Interviewer: Which surface does this 65-residue minibinder cover on its target, a glutaredoxin from Cystobacterineae?

The target sequence is: MKPVKIYTTTYCGYCVRAKDLLTRKGVKYEELDVTGNDDMREKLVEMSGGQRTVPQIWIGDTHVGGYSDLARLETEGRLDPLLA

The starting binder is: GEEEEYEKEVEKAIKKVKKRMNISKKKKRKIRKELREQAKDYKEQGEDLGEPENIEYDVEQLAEQ

Computed backbone of the complex, before any changes:
């Protein structure tokens, strides 16, 4: 399976929901907590093409986006092929 | 509108969390500021501002900082 990275903060309800979805699917992910880390947050904005929210999720080299993007992929049946 | 409703939910969440934790006036101002900034970012990206459960979680986590 491709590596999965999720960028989070400690005060992020959508991050909890994204991690729950990944866990339910048996996906191991690397969590990168950027709470209080302004430098990491600015790098995250650059990496995501200007998105300032958490969560931000990568599957391999593919930027999925946030929780709504992840949930949509799952609903549409497109998440499993991306993970493979 | 949606922003006013969000702020009302933040105040409700603060009241709920205060039943479990001490939250100073200074901390409450920080919580309000942080959640307003978060909501602005979500809105700019077309995301929903959050369910009451998400807001209460966020308030509790910020209060613990």
């Amino acid at each position: 399976m491709k590596p999965v990275k999720i960028y989070t903060t400690t005060y992020c309800g959508y991050c909890v929901r994204a991690k729950d979805l990944l866990t339910r699917k048996g996906v191991k992910y690397e969590e990168l907590d950027v709470t209080g880390n302004d430098d990491m947050r600015e790098k995250l904005v650059e990496m995501s093409g200007g998105q300032r929210t958490v969560p931000q999720i990568w599957i391999g080299d593919t930027h999925v986006g946030g929780y709504s993007d992840l949930a949509r992929l799952e609903t549409e049946g497109r998440l499993d092929p991306l993970l493979a | 509108g949606e922003e006013e409703e969000y702020e009302k939910e933040v105040e409700k969440a603060i009241k709920k969390v205060k039943k479990r934790m001490n939250i100073s006036k200074k901390k409450k101002r920080k919580i309000r500021k942080e959640l307003r900034e978060q909501a602005k970012d979500y809105k700019e990206q077309g995301e929903d501002l959050g369910e009451p459960e998400n807001i209460e979680y966020d308030v509790e986590q910020l209060a613990e900082q």

Designer: It covers the target's Thr10 to Arg17 stretch, where a loop enters a helix, a second loop from Gln51 to Val54, and a helical patch around Ser68. The binder uses its second and third helices and the loop between them. All structures and binding effects here are computed, and would need experiments to confirm them.

Interviewer: Take each variant against the parent sequence, meaning the best design so far. Is Q45S with L62W deleterious to binding?

Designer: Yes, it is predicted to be deleterious. Binder Gln45, in the second helix, hydrogen-bonds to target Arg52 and Thr53, while binder Leu62, in the third, rests against target Tyr11. The variant has no reliable placement. Serine may be too short or tryptophan too bulky.

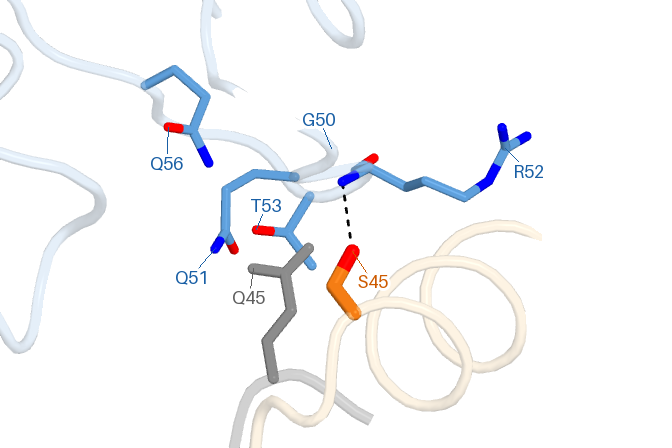
Q45S near target Gln51, Arg52 and Thr53, with the old side chain gray, the new one orange and target residues blue. Here and below, any dashes link polar atoms that lie close in one sampled model; a bond that most other predictions lack is treated as absent in the text.

Interviewer: Can you tell me whether Y42I with Y57T damages the interface?

Designer: Yes, predicted binding suffers. Binder Tyr42 lies against target Tyr14 and Thr53 and hydrogen-bonds to the Val54 backbone. Binder Tyr57 covers target Cys12 and Val16. Without both rings, no convincing complex emerges, perhaps because smaller side chains leave gaps.

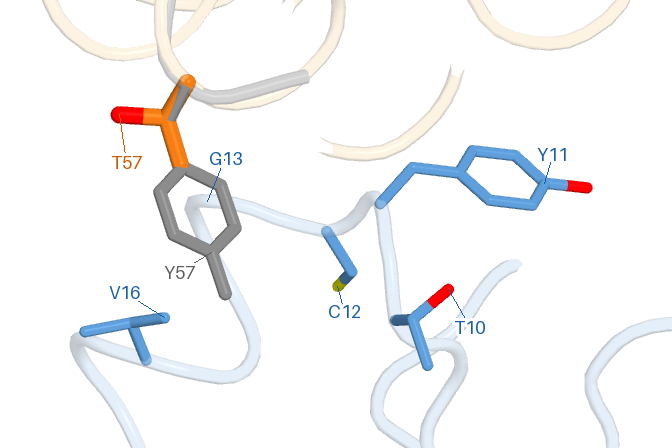
Y57T, overlaid on the parent's pose, near target Cys12 and Val16.

Interviewer: Does Q45D improve affinity?

Designer: No, predicted affinity drops. Aspartate is shorter than glutamine and lacks its side-chain hydrogen-bond donor, which might weaken the hold on target Arg52 and Thr53. Its own contacts are too uncertain to read.

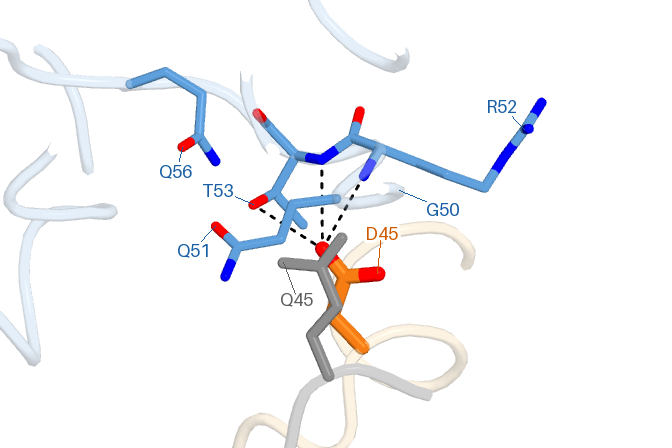
Q45D beside target Gln51, Arg52 and Thr53.

Interviewer: Should G50Q with L62N be considered a gain-of-binding variant?

Designer: No, it is expected to lose binding. Binder Gly50, in the loop, only grazes target Tyr14, and the variant docks ambiguously. Polar asparagine may suit target Tyr11 less than leucine does, but either edit could be responsible.

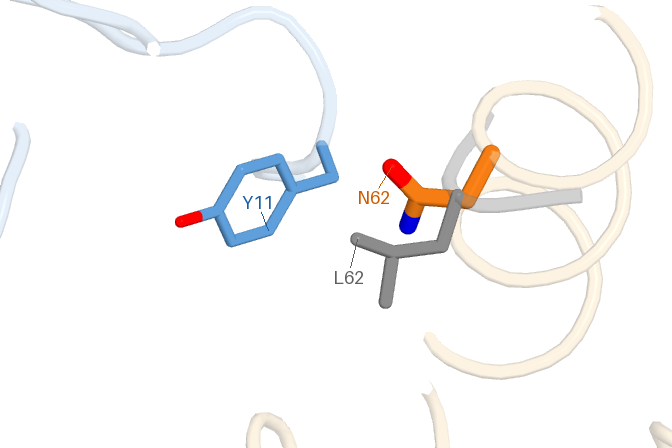
L62N, overlaid on the parent's pose, beside target Tyr11.

Interviewer: Is E47L with L62F an improvement or a regression?

Designer: A predicted regression, with no dependable binding geometry. Leucine cannot reproduce the side-chain hydrogen bond from binder Glu47, in the loop, to target Ser68. Phenylalanine might also fit poorly against target Tyr11.

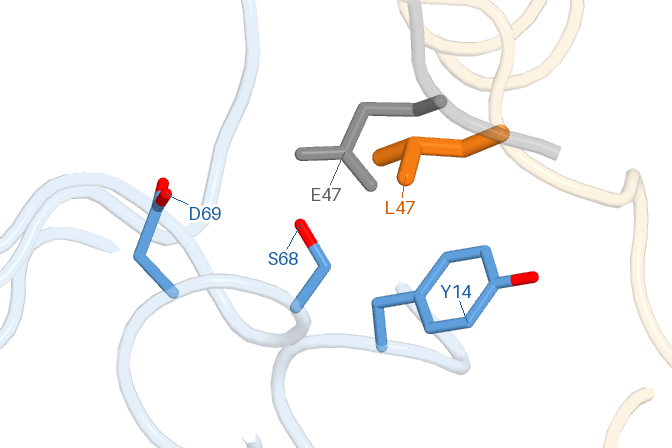
E47L near target Tyr14, Ser68 and Asp69.

Interviewer: Is Q45N predicted to be the better binder?

Designer: No, it is predicted worse. Asparagine keeps the amide but is one carbon shorter, so it may struggle to reach target Arg52 and Thr53. That is an inference, since the binder's position is unresolved.

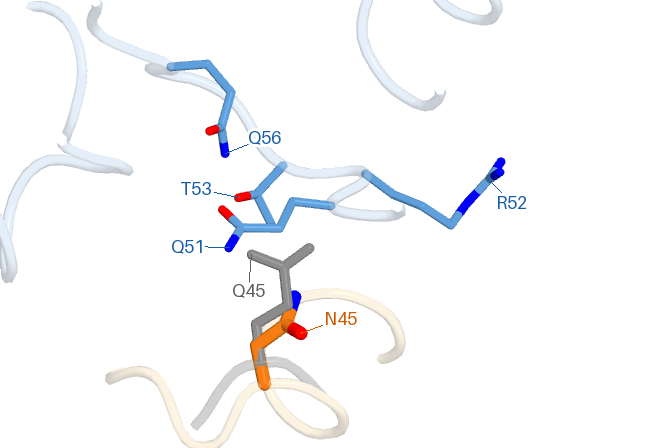
Q45N, overlaid on the parent's pose, near target Arg52 and Thr53.

Interviewer: Is D48W deleterious to binding?

Designer: No, it is modelled as neutral. Binder Asp48 hydrogen-bonds to target Tyr14 through its own backbone, whereas tryptophan merely brushes that residue. This loop side chain may contribute little. The edit is not kept.

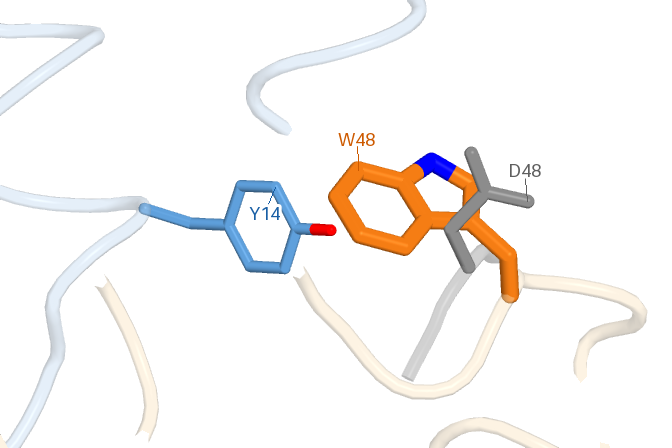
D48W beside target Tyr14.

Interviewer: Does Y42D damage the interface?

Designer: Yes, binding is expected to suffer, and the variant has no trustworthy placement. Aspartate probably cannot replace the ring's packing against target Tyr14 and Thr53, or reach the Val54 backbone. This time the loss traces to binder position 42 alone.

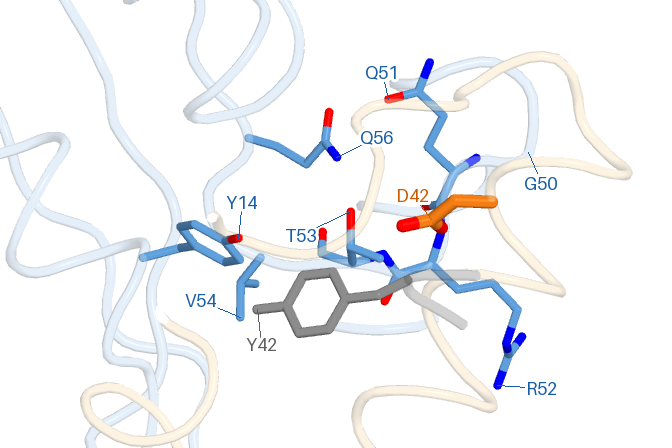
Y42D, overlaid on the parent's pose, among target Tyr14, Thr53 and Val54.

Interviewer: Could you tell me whether E51D with Q61M improves affinity?

Designer: No, computed affinity is steady. Binder Asp51 keeps glutamate's salt bridge to target Arg17, and binder Met61 lies against target Thr10 and Tyr11 as glutamine does. Binder Asn54 adds a hydrogen bond to target Arg17, and binder Tyr57 reaches target Tyr11, without evident benefit. Neither edit is kept.

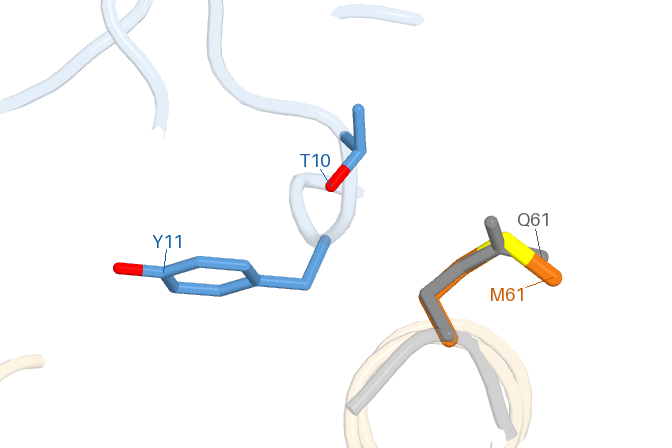
Q61M beside target Thr10 and Tyr11.

Interviewer: Does E47S count as a gain-of-binding variant?

Designer: No, it loses binding in the prediction, and the complex becomes uncertain. Serine can hydrogen-bond, but may fall short of target Ser68, which glutamate reaches. Simply removing the negative charge near target Asp69 is apparently not enough.

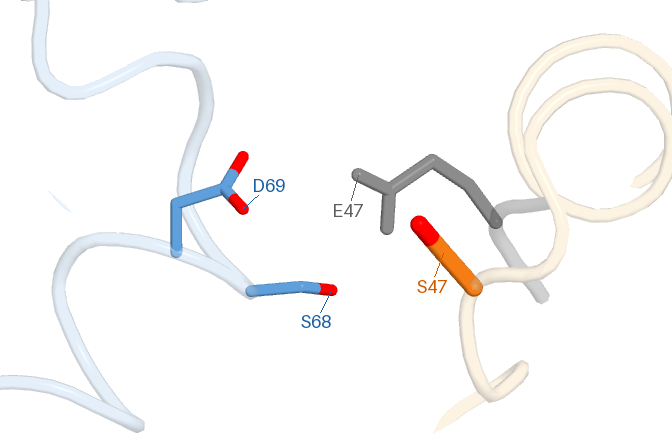
E47S near target Ser68 and Asp69.

Interviewer: Is Q38A with Q65M an improvement or a regression over the parent sequence?

Designer: A computed regression. Binder Gln38 only skims target Tyr11, and binder Gln65 has glancing contact with target Thr10, Tyr11 and Thr35. The variant has no clear bound arrangement, which such light contacts don't explain.

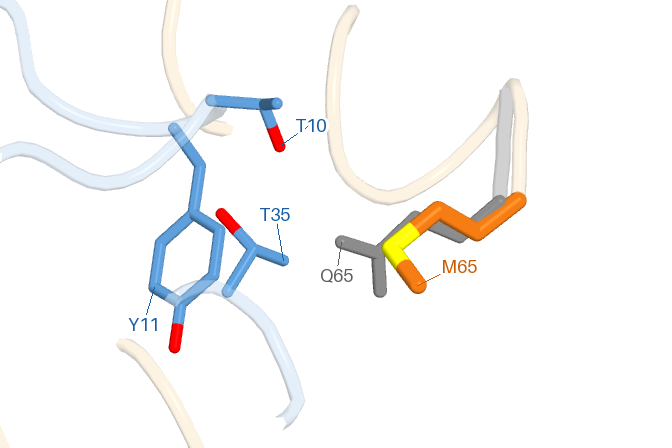
Q65M, overlaid on the parent's pose, near target Thr10, Tyr11 and Thr35.

Interviewer: Is Q45D with N54D predicted to be the better binder?

Designer: Yes, predicted better, and it becomes the parent sequence. Binder Asp45 retains glutamine's packing against target Gln51 and Thr53, and its hydrogen bonds with Arg52 and Thr53. Binder Asp54, in the third helix, still sits against target Gly13 and gains a salt bridge to target Arg17, which binder Glu51 gives up. Since Q45D alone fares worse, N54D makes the difference here, perhaps by anchoring the helix. Its effect without Q45D is unknown.

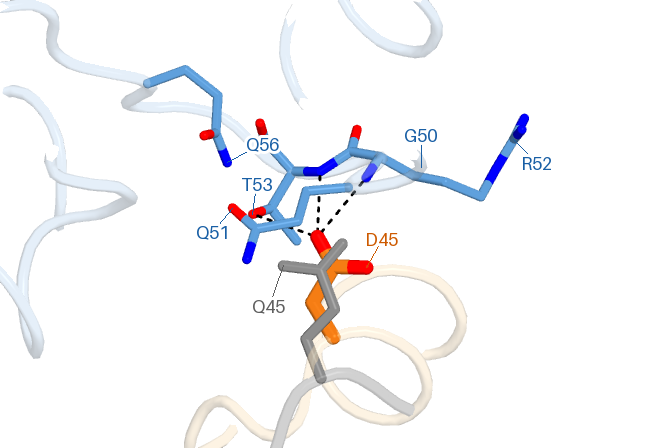
Q45D alongside target Gln51, Arg52 and Thr53.

Interviewer: Is K40E deleterious to binding?

Designer: No, it is predicted neutral. Neither lysine nor glutamate at this second-helix position makes lasting contact with the target, which probably explains why reversing the charge is tolerated. The binder keeps Lys40.

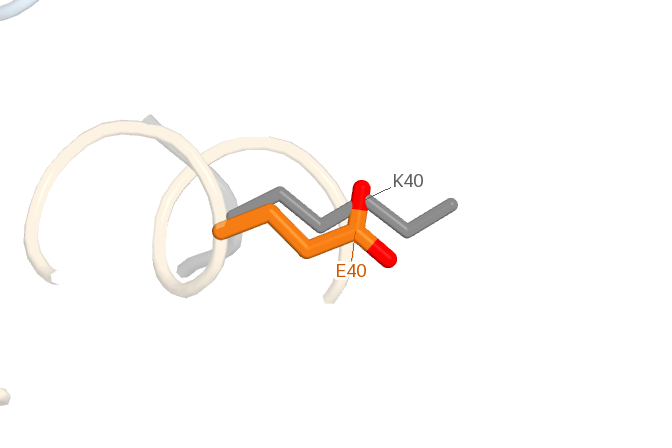
K40E, with no target residue close enough to be drawn.

Interviewer: Would you say D41E damages the interface?

Designer: Yes, predicted binding suffers severely. Binder Asp41 packs against target Arg52 and forms a salt bridge with it. Glutamate has the same charge, yet yields no credible complex. The extra carbon may misplace the carboxylate, suggesting that this pairing depends on geometry as well as charge.

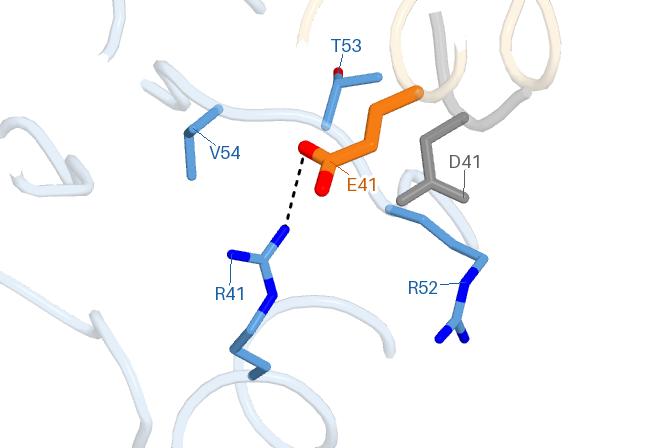
D41E near target Arg52, Thr53 and Val54.

Interviewer: Does G50E improve the binder's affinity?

Designer: Yes, predicted affinity improves greatly, and the edit joins the parent sequence. Where glycine hardly meets target Tyr14, binder Glu50 packs against it and hydrogen-bonds to the backbone of target Gly13 and Tyr14. The backbone of binder Leu49 also gains a bond to that tyrosine. These target residues begin a helix, where free backbone NH groups typically welcome a carboxylate, a plausible reason for the gain.

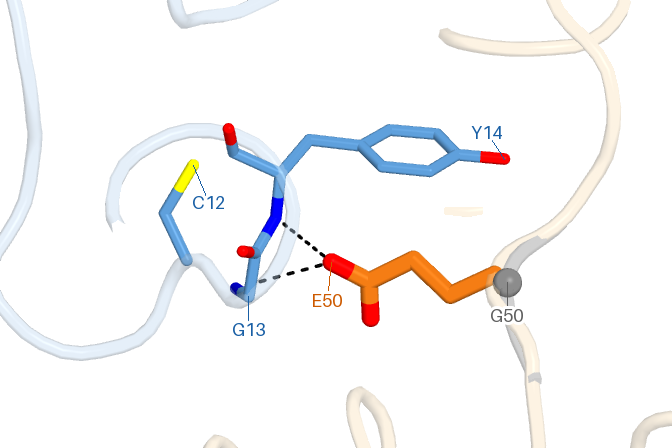
G50E beside target Cys12, Gly13 and Tyr14.

Interviewer: Should Y57F be considered a gain-of-binding variant?

Designer: No, it is modelled to lose binding. Phenylalanine still covers target Cys12 and Val16, but binder Glu50 loses its hydrogen bond to the target Tyr14 backbone. The tyrosine hydroxyl may support that arrangement indirectly.

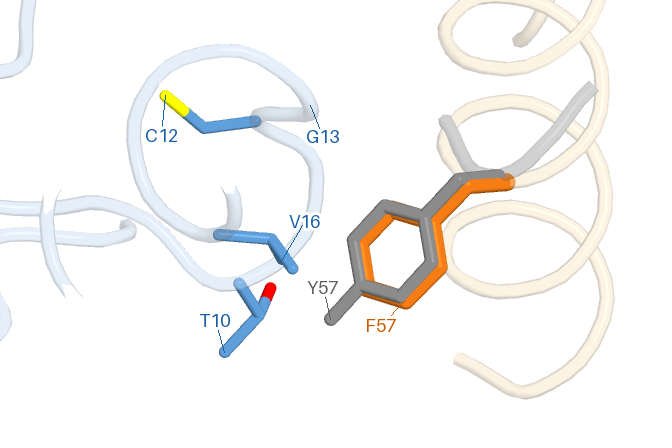
Y57F near target Cys12, Gly13 and Val16.

Interviewer: In terms of binding, is E47Q an improvement or a regression?

Designer: A predicted improvement, and it is carried forward. Binder Glu47 hydrogen-bonds to target Ser68 but sits near the like-charged Asp69. Glutamine keeps the Ser68 bonds, adds others to target Asp69 and the Tyr67 backbone, and packs against target Gly66. The backbone of binder Asp48 also bonds to target Ser68, although binder Asp58 loses its packing with target Cys12. The amide probably helps by preserving reach while replacing repulsion with a hydrogen-bond donor.

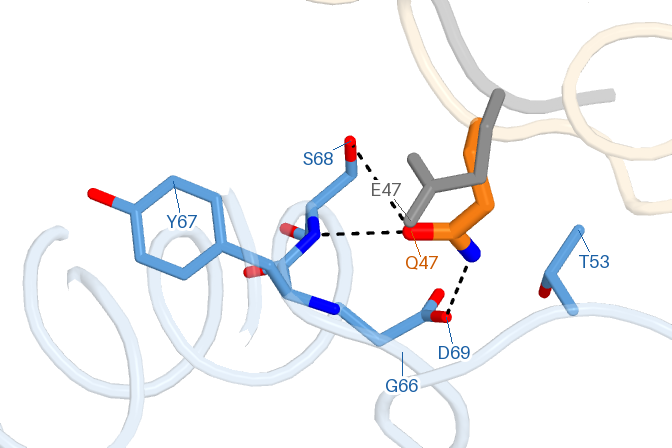
E47Q among target Gly66, Tyr67, Ser68 and Asp69.

Interviewer: Is Q61Y predicted to be the better binder?

Designer: No, predicted far worse. Tyrosine keeps glutamine's packing against target Thr10 and Tyr11 and adds a hydrogen bond to Thr10, while binder Glu53 gains a salt bridge to target Arg17. However, binder Glu34 and Asp58 stop packing against target Tyr11, as does binder Asp41 against target Arg52. The larger ring may unsettle the wider fit.

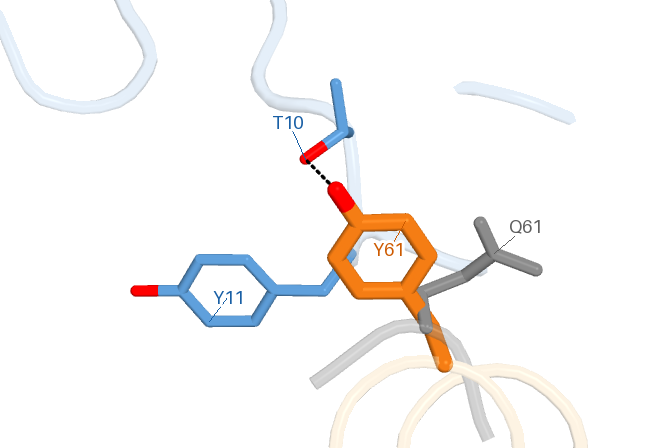
Q61Y beside target Thr10 and Tyr11.

Interviewer: Which design is best overall?

Designer: The one carrying Q45D, E47Q, G50E and N54D. It is predicted to bind far better than the starting binder, with a confidently modelled interface.

Its sequence is: GEEEEYEKEVEKAIKKVKKRMNISKKKKRKIRKELREQAKDYKEDGQDLEEPEDIEYDVEQLAEQ

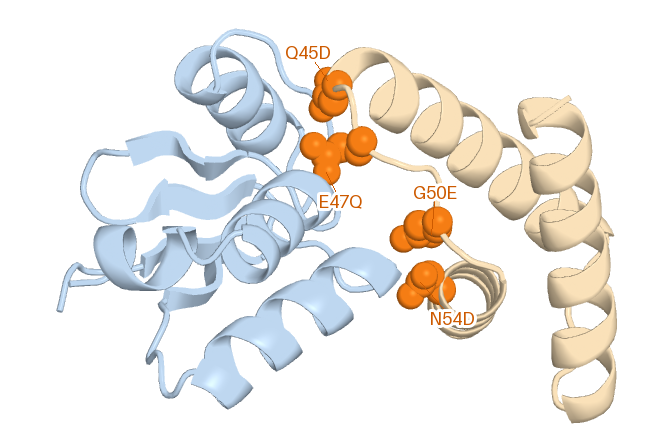
The whole final complex, with the target pale blue, the binder pale orange and side chains that differ from the start as orange spheres.

Interviewer: What does this target want from a binder?

Designer: The predictions favor precisely placed acids: binder Glu50 at the start of the target helix bearing Gly13 and Tyr14, binder Asp41 against target Arg52, and binder Asp54 against target Arg17. Binder Asp45 is supported only in company with Asp54. Near target Ser68 and Asp69, they favor a long, neutral, polar side chain, as in binder Gln47.

They also favor tyrosines at binder positions 42 and 57, covering target Tyr14 and Thr53, and Cys12 and Val16, respectively. Binder Asp58 bonds to the backbone of target Cys12 and Gly13 but is never varied, and binder Leu62 changes only in paired edits, so their requirements are less certain.

On the binder, the predictions argue against lengthening Asp41, putting serine at 47, replacing either tyrosine, or placing a bulky ring at 61. Even a conservative edit, or one that adds a hydrogen bond, can lower predicted binding to this surface.